The target is a DUF309 domain-containing protein from Paenibacillus.

Target sequence: MDKYPKAYVEYLVAYHAERDYFECHEIMEEHWKSEPGSPYRGAWLGLIQLAVGQYHERRGNLAGARKMTAGALRHLEREPLAELGLAGEELLARLRERLSSLEAAGAGGERTFRDLDLPITDERLLQACLAALPDAGSGWGKPSDPAANWLLHKHKLRDRSEVIRERERQRLLREQARLRQKGGRSE

Starting binder sequence: DDEEQIKMLLDELKEEDPEAYEEVKEIVESGEGVLQNILKALEKNGSRYYFMFKLWVEEDEEQ

Structure prediction before any mutation:
């Protein structure tokens, strides 16, 4: 019986095997919305901000990275990170170091992006993640490719047709609501 | 800096969501209430960038 949410495992796989930080935030956002009563809502939000911070830093948005990394630290330092299978004090130390580095970058120094790995301590969590890898060739912990990754890592290999159809459905619903509102007013 | 963040949002939207891009660009050019109107436009379009931008706006308000 797995006690870790499926979305958390998927987040960790996207984070460490794919370095797809945009996907990380979408996975966890959906989970965060689906469980408003979770005792870990603050932890989920902090993990979303952490991934968004990495997304921004890798793309050169250092102000966005600094702001999101600071938010991630603020949320996660209040959370029971050991219950999430993480080395909590080590993760917080990595976040504080990253935030300090981002604050120093405003002073004009050159920087090279480095992925901020999450220190997993629970063997069951690690095995669940490794079992969920997208293919046998996926490299857990493989560094981001700085030459290509900021444009391409946003894509999942899954079919995106449902996302496209949902957007069109929402647009139609908004237009129909506008037409009903105008029709009622014309009377 | 709001201007830099907004520019990066527009660059991403131009490639990923041209309809949202045009609406957000018009809001930026008009000048008033820019952050909140951008959020409304992203939400209305069902943009994948909505929650990410919302988090950035809300952190600013919490400081």
């Amino acid at each position: 019986m797995d006690k870790y949410p499926k979305a958390y495992v998927e987040y960790l796989v996207a984070y460490h095997a794919e370095r797809d930080y945009f996907e990380c935030h979408e996975i966890m956002e959906e989970h965060w919305k689906s469980e408003p009563g979770s005792p870990y809502r603050g932890a989920w939000l902090g993990l979303i901000q952490l991934a968004v911070g990495q997304y921004h830093e890798r793309r050169g948005n250092l102000a966005g990275a600094r702001k999101m990394t600071a938010g991630a630290l603020r949320h996660l330092e209040r959370e029971p990170l050991a219950e999430l299978g993480l080395a909590g004090e080590e993760l917080l130390a990595r976040l504080r170091e990253r935030l300090s580095s981002l604050e120093a970058a405003g002073a004009g120094g050159e920087r090279t992006f480095r992925d901020l790995d999450l220190p997993i301590t629970d063997e069951r969590l690690l095995q669940a993640c490794l079992a969920a890898l997208p293919d046998a060739g996926s490299g857990w912990g493989k560094p981001s490719d700085p030459a290509a990754n900021w444009l391409l890592h946003k894509h999942k290999l899954r079919d995106r047709s449902e996302v496209i159809r949902e957007r069109e459905r929402q647009r139609l619903l908004r237009e129909q609501a506008r037409l009903r509102q105008k029709g009622g007013r014309s009377e | 800096d709001d201007e830099e963040q907004i520019k990066m949002l527009l660059d991403e939207l131009k490639e990923e969501d041209p309809e949202a891009y045009e609406e957000v660009k018009e809001i930026v050019e008009s000048g008033e209430g820019v952050l909140q109107n951008i959020l409304k436009a992203l939400e209305k379009n069902g943009s994948r960038y909505y929650f990410m931008f919302k988090l950035w706006v809300e952190e600013d308000e919490e400081q």

All structures and binding effects described here are computed, and however plausible they seem, none has been measured.

## Round 1

The first substitution is Lys44→Glu, in the binder's third helix, where the lysine has no lasting contact with the target. The variant is predicted to bind about as tightly as before. Glutamate finds no steady partner either, which probably explains why reversing the charge matters so little. The starting design is kept.

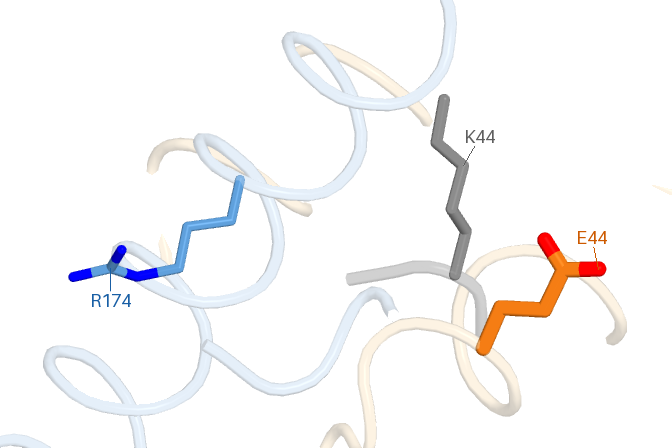
Lys44→Glu and target Arg174, with the old side chain in gray, the new one in orange and the target in blue. Dashes in these pictures mark polar contacts in a single prediction; the description keeps to bonds found in a majority of the models.

## Round 2

Glu62→Arg, near the end of the binder's fourth helix, replaces a residue that forms a salt bridge with target Arg74. This design is expected to be a stronger binder and becomes the best design so far.

The new arginine lies against target Arg74 despite their like charges. Elsewhere, binder Tyr49 gains a hydrogen bond to target His155 and binder Leu55 meets target Leu45, while binder Trp56 loses a backbone hydrogen bond with target Lys67. Arginines can stack, and the helix may sit better overall, but the contacts do not clearly explain the gain.

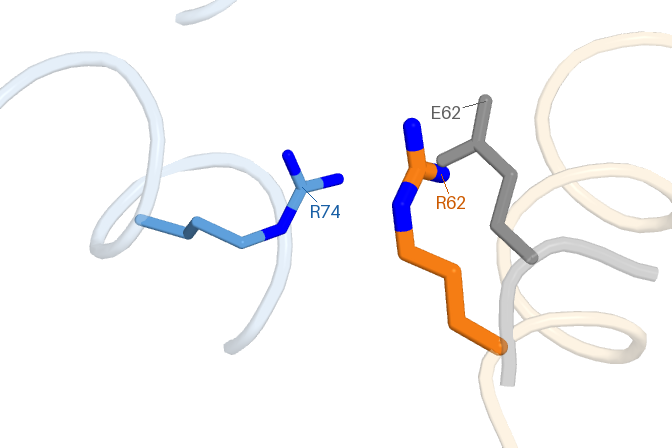
Glu62→Arg with target Arg74.

## Round 3

This round combines Met8→Asp, Glu12→Gln, Glu32→Lys and Trp56→Tyr. In the binder's first helix, Met8 touches target Asn61, while Glu12 hydrogen-bonds to target Tyr55 and forms salt bridges with target Arg59 and Lys156. Binder Glu32 is in a loop with no stable target contact, and binder Trp56 rests on target Lys67.

The variant is predicted to bind more tightly, and all four substitutions are carried forward. Asp8 takes over the salt bridge to target Arg59 and hydrogen-bonds to target Asn61. Gln12 keeps the bond to target Tyr55, Tyr56 covers target Gly64 and Lys67, and Lys32 remains unengaged. Binder Glu4 also reaches target Asn61 and the backbone of Leu62. A better polar fit to this target loop may be responsible, though no single substitution can be credited.

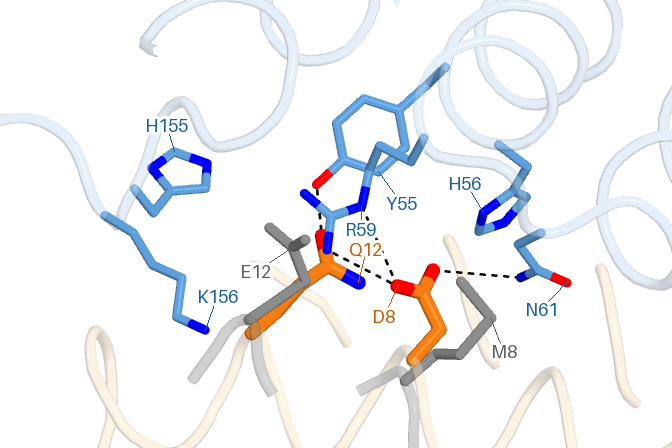
Glu12→Gln and Met8→Asp with target Tyr55, Arg59, Asn61 and Lys156.

## Round 4

Asp11→Asn, Tyr49→Phe and Phe51→Tyr are tried together. Binder Asp11 has no regular partner. In the fourth helix, Tyr49 touches target Phe22 and His155, and Phe51 nestles among target Glu29, Trp32 and Ile48.

A much weaker binder is expected, and the set is dropped. The variant cannot be placed reliably on the target. An added hydroxyl at position 51 might suit its partly hydrophobic site poorly, but the other two changes could also contribute.

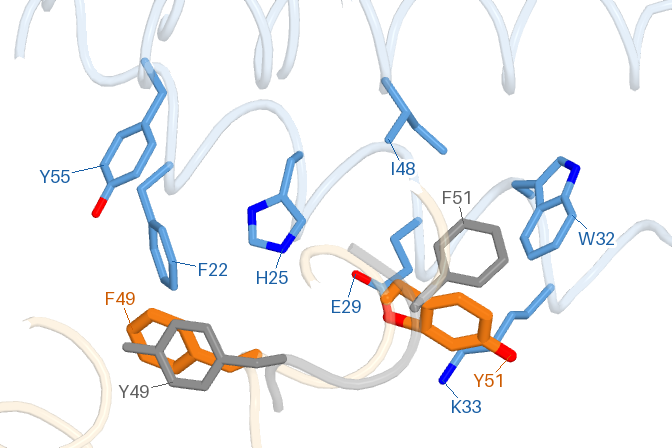
Phe51→Tyr and Tyr49→Phe with target Phe22, Glu29, Trp32 and Ile48.

## Round 5

Arg48→Met changes the loop just before the binder's fourth helix, where the arginine leans on target Phe22 and forms a salt bridge with target Glu26. The variant is predicted to bind far more weakly, so Arg48 stays. Methionine still touches target Phe22 but has no charge to offer Glu26, which suggests that nonpolar contact alone is not enough here.

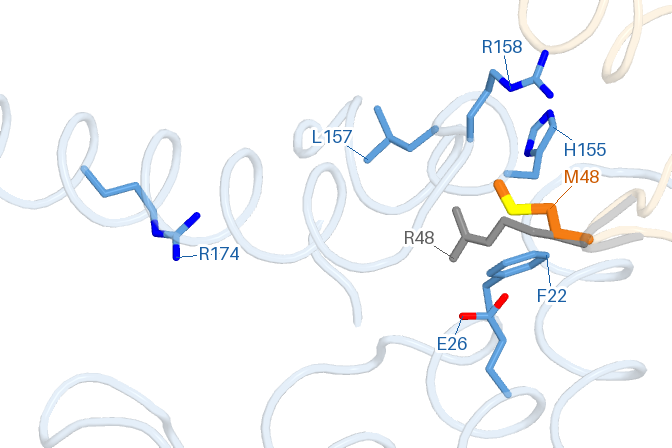
Arg48→Met with target Phe22 and Glu26.

## Round 6

The substitutions are Asp1→Asn, Glu15→Gly and Leu55→Val. Binder Asp1 grazes target Ala63, binder Glu15 lies along target Lys156, and binder Leu55, in the fourth helix, contacts target Leu45 and Met68.

Together they are expected to make a much weaker binder, and none is kept. No dependable binding arrangement emerges. Valine may be too short for the hydrophobic patch, and both glycine and valine favor helices less than the residues they replace.

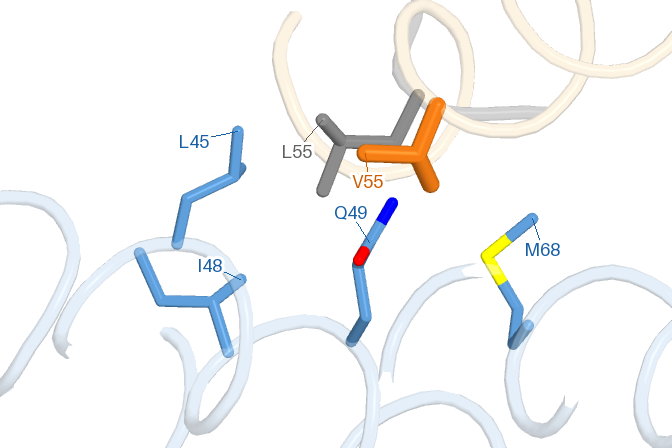
Leu55→Val with target Leu45, Ile48, Gln49 and Met68.

## Round 7

Next come Gln5→Thr, Arg48→Tyr, Met52→Ser and Asp60→Trp. Binder Gln5 hydrogen-bonds to target Asn61, and binder Arg48 engages target Phe22 and Glu26. In the fourth helix, Met52 sits among target Phe22, His25, Val52, Tyr55 and His56, while Asp60 pairs with target Lys67.

This variant is predicted to bind much more weakly and is set aside. Its position on the target is uncertain. Losing the Arg48 salt bridge is a likely contributor, given round 5, and a small polar serine would leave the methionine's pocket largely empty.

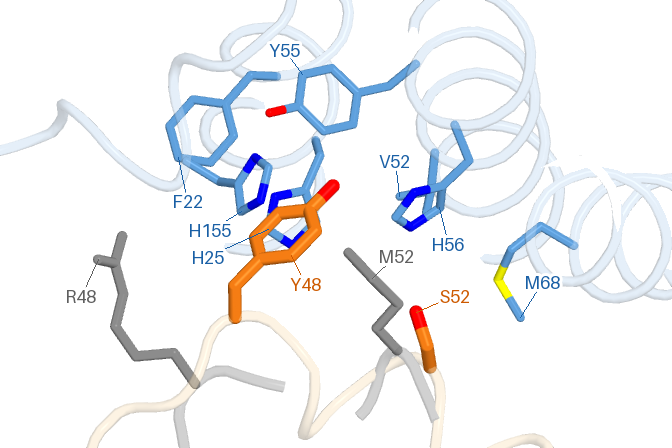
Arg48→Tyr and Met52→Ser with target Phe22, His25, Val52, Tyr55 and His56.

## Round 8

Leu55→Ala alters the binder side chain that meets target Leu45 and Met68. The result is expected to be a far weaker binder, and leucine is retained. The model no longer settles on a clear complex. Since alanine suits helices well, the likely cause is lost hydrophobic bulk, which could also apply to valine in round 6.

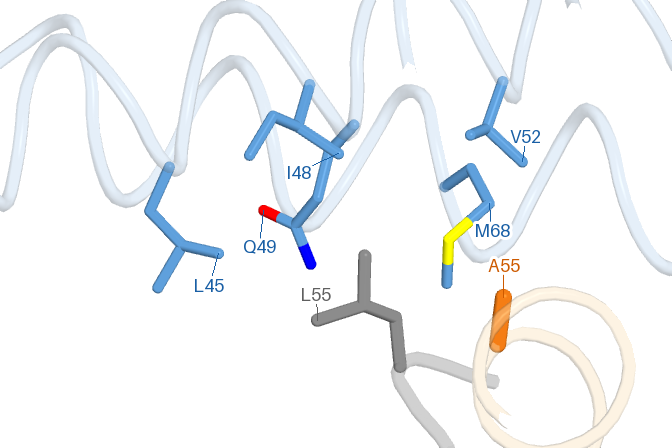
Leu55→Ala, overlaid on the earlier complex, with target Leu45, Ile48 and Met68.

## Round 9

Gln5→Lys replaces the first-helix residue that hydrogen-bonds to target Asn61. With this one change the design is predicted to bind much more weakly, and it is discarded. There is no trustworthy complex to inspect, but a positive charge may be unwelcome so near target Arg66 and Lys67.

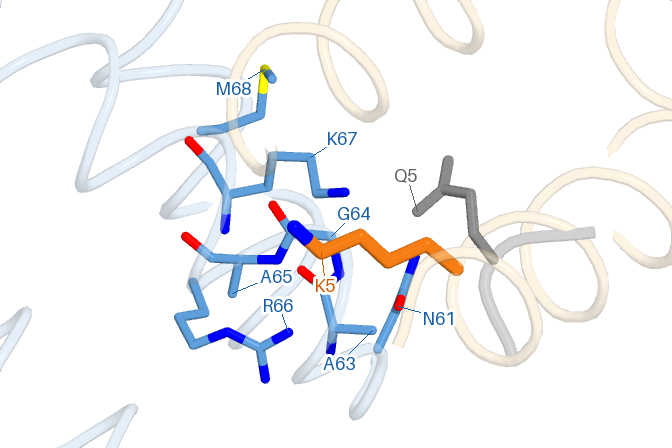
Gln5→Lys, overlaid on the earlier complex, with target Asn61, Arg66 and Lys67.

## Round 10

Glu16→Asn and Tyr49→Asp are joined by Arg62→Glu, which restores the starting residue. Binder Glu16 brushes target His155, binder Tyr49 contacts target Phe22 and His155, and binder Arg62 lies beside target Arg74.

The combination is expected to be a much weaker binder and is not adopted. The binder shifts, and its Gln12 no longer rests on target Tyr55. Asn16 meets target Leu157, Glu62 regains its salt bridge, and new backbone hydrogen bonds form with target Lys67 and Arg167, but Asp49 hardly reaches target Phe22. Losing aromatic contact there and undoing round 2 may outweigh the additions.

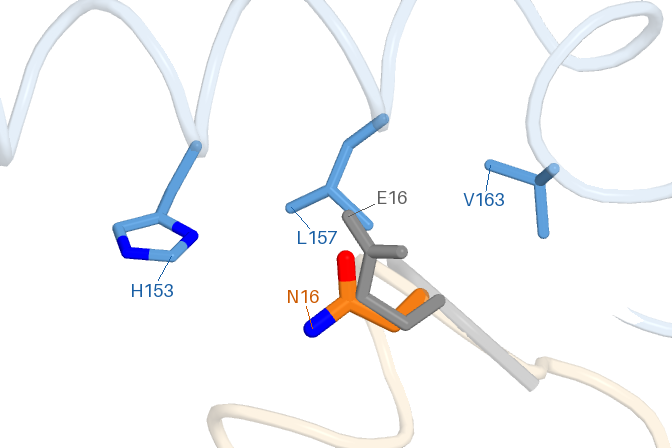
Glu16→Asn with target His153, Leu157 and Val163, the old binder overlaid on the new complex.

## Round 11

This round brings Asp2→Glu, Asp11→Glu and Tyr56→Arg. Neither first-helix aspartate has a consistent target contact, while binder Tyr56 covers target Gly64 and Lys67.

The design is predicted to bind far more weakly, leaving the best design so far unchanged. The binding geometry is unresolved. The arginine is the main suspect, since it would replace an aromatic ring with a positive charge next to target Lys67, but it is not tested alone.

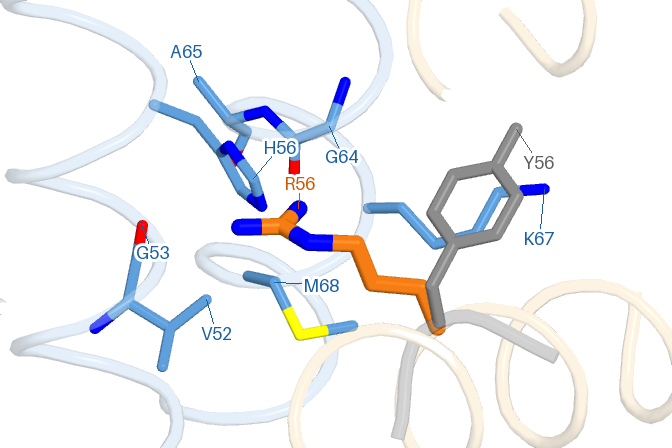
Tyr56→Arg, overlaid on the earlier complex, with target His56, Gly64 and Lys67.

## Round 12

Glu4→Tyr changes a first-helix residue that touches target Asn61 and Ala63 and hydrogen-bonds to the backbone of target Leu62. The variant is expected to be about as strong a binder, and Glu4 stays. The binder moves, and tyrosine only skims target Asn61. The glutamate's contacts therefore seem dispensable, at least when the binder can readjust.

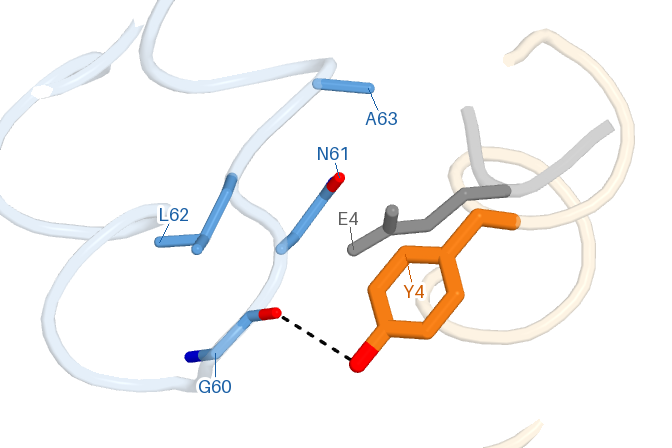
Glu4→Tyr with target Gly60, Asn61, Leu62 and Ala63.

## Round 13

Gln5→Met, Glu16→Lys and Asp60→Ser are made together. Binder Gln5 hydrogen-bonds to target Asn61, binder Glu16 lightly touches target His155, and binder Asp60 forms a salt bridge with target Lys67.

The new design is predicted to bind more tightly and takes over as the best design so far. Met5 settles against target His56, Lys16 has no steady partner, and Ser60 just reaches target Lys67. Binder Glu4 adds a hydrogen bond to the backbone of target Ala63, while binder Asp8 loses its bond to target Asn61. The methionine's nonpolar contact may drive the gain, though it is not isolated. Giving up the Gln5 hydrogen bond is apparently tolerable, which points to lysine itself as the problem in round 9.

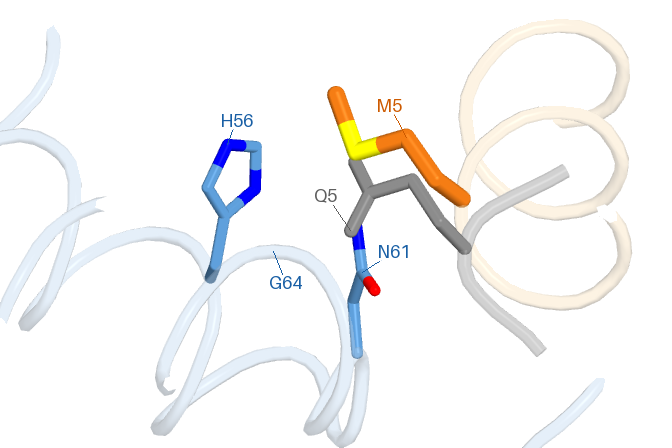
Gln5→Met with target His56, Asn61 and Gly64.

## Round 14

The substitutions are Arg48→Lys, Phe51→Glu and Glu59→Phe. Binder Arg48 engages target Phe22 and Glu26, and binder Phe51 contacts target Glu29, Trp32 and Ile48. Binder Glu59, in the fourth helix, hydrogen-bonds to target Gln49, touches target Lys67 and Met68, and pairs with target Arg74.

A far weaker binder is expected, so none is carried forward. No convincing placement is found. Glu51 would put a negative charge near target Glu29, and Phe59 cannot make the glutamate's polar bonds. Whether lysine alone could serve at position 48 remains open.

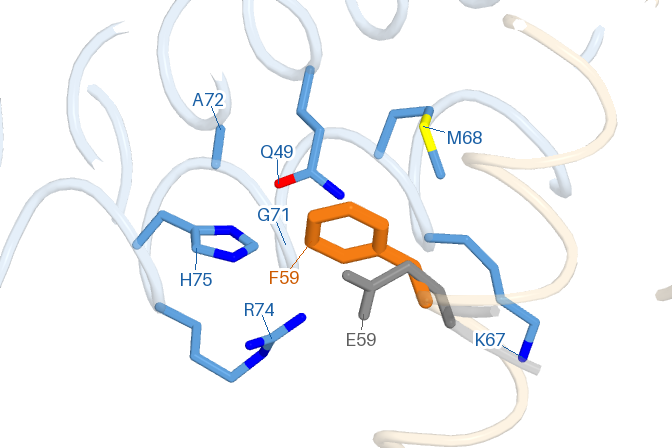
Glu59→Phe, overlaid on the earlier complex, with target Gln49, Lys67, Met68 and Arg74.

## Round 15

This round tries Glu4→Leu, Asp11→Glu and Tyr49→Ala. Binder Glu4 touches target Asn61 and hydrogen-bonds to the backbone of target Leu62 and Ala63. Binder Asp11 has no stable contact, and binder Tyr49 rests on target Phe22.

The variant is predicted to bind more weakly and is not kept. Leu4 only brushes target Asn61 and Ala63, Glu11 grazes target Arg59, and Ala49 loses touch with the target. Since replacing Glu4 is tolerated in round 12, the missing ring at position 49 may be the larger cost.

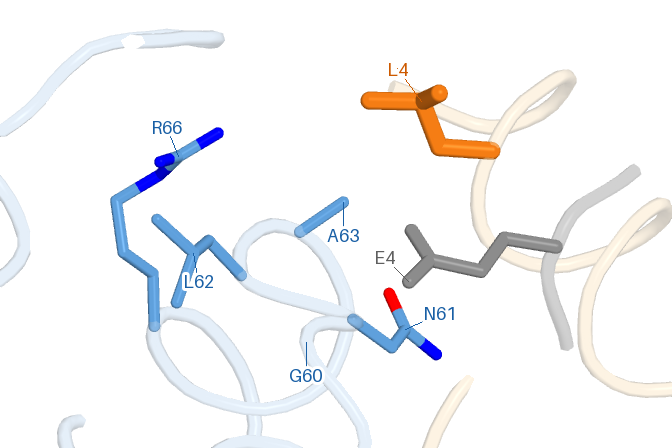
Glu4→Leu with target Asn61, Leu62, Ala63 and Arg66.

## Round 16

Glu4→Arg, Asp8→Glu and Arg48→Leu are combined. Binder Glu4 binds along target Asn61, Leu62 and Ala63, binder Asp8 pairs with target Arg59 and touches Asn61, and binder Arg48 engages target Phe22 and Glu26.

This is expected to be a much weaker binder, and it is dropped. The modelled complex is too uncertain to read. Leucine, like methionine in round 5, cannot form a salt bridge with target Glu26, which could be reason enough.

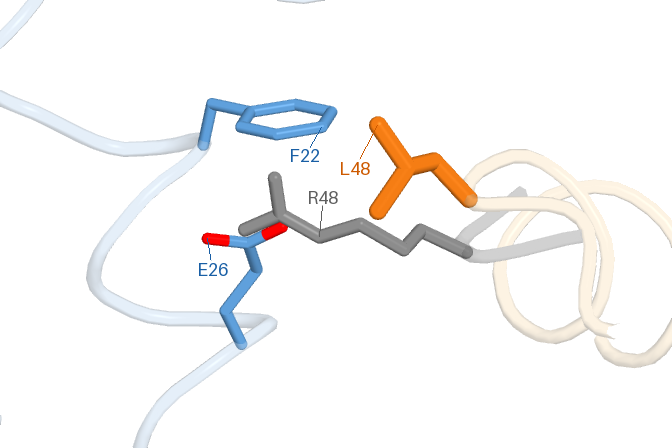
Arg48→Leu with target Phe22 and Glu26.

## Round 17

Here the substitutions are Met5→Ile, Met52→Phe, Leu55→Asn and Glu59→Asp. Binder Met5 touches target His56, and binder Met52 sits among target Phe22, His25, Val52 and Tyr55. Binder Leu55 meets target Met68, while binder Glu59 links target Gln49 and Arg74.

The design is predicted to bind far more weakly and is not taken up. It has no well-defined position on the target. Asn55 removes the hydrophobic bulk that round 8 suggests is needed. A rigid Phe52 may also crowd its pocket, and Asp59 may fall short of its partners.

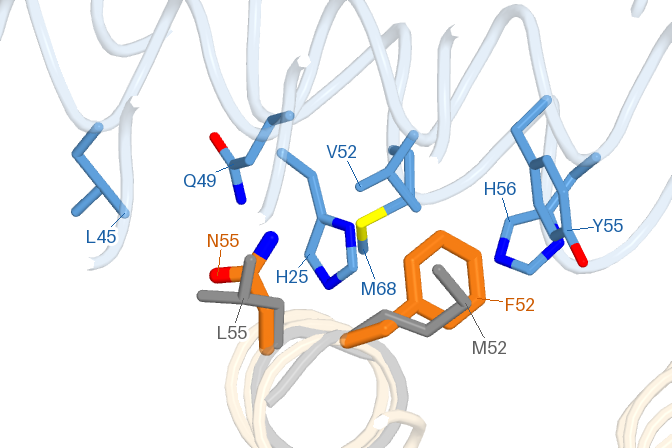
Met52→Phe and Leu55→Asn, overlaid on the earlier complex, with target His25, Val52, Tyr55 and Met68.

## The resulting design and what the target wants

The best design overall comes from round 13 and also carries the substitutions from rounds 2 and 3. It is expected to be a much stronger binder than the starting design, and its interface is modelled with confidence.

Final binder sequence: DDEEMIKDLLDQLKEKDPEAYEEVKEIVESGKGVLQNILKALEKNGSRYYFMFKLYVEESERQ

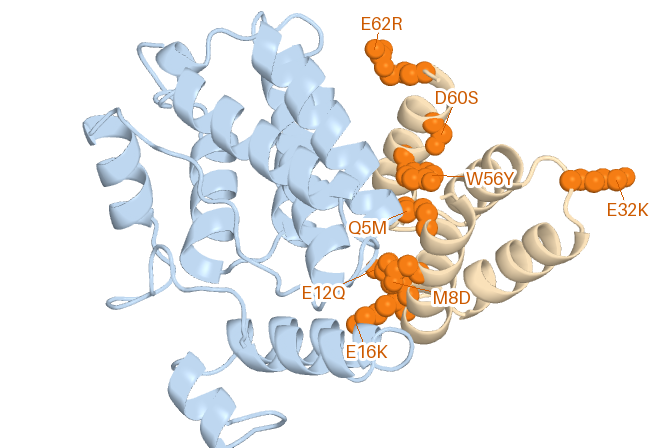
The final complex, with the target in pale blue, the binder in pale orange and the side chains that differ from the start as orange spheres.

The predictions favor an interface built on the binder's fourth helix and the loop before it. The clearest preferences, each supported by a single substitution, are Arg48, pairing with target Glu26 beside Phe22, and a leucine-sized hydrophobic residue at position 55, against target Met68. Evidence from combined substitutions also favors aromatic rings at binder positions 49, 51 and 56, facing target Phe22, Trp32 and Lys67 respectively. It likewise supports a flexible, nonpolar Met52 near target Val52 and Tyr55, and Glu59 reaching target Gln49 and Arg74. At binder position 62, arginine is preferred to glutamate, for unclear reasons.

On the binder's first helix, the favored set is Met5 against target His56, Asp8 paired with target Arg59, and Gln12 hydrogen-bonded to target Tyr55. Binder positions 4 and 44 appear more forgiving. The predictions argue against lysine at position 5, an uncharged residue at 48, and small or polar replacements for the fourth helix's hydrophobic side chains.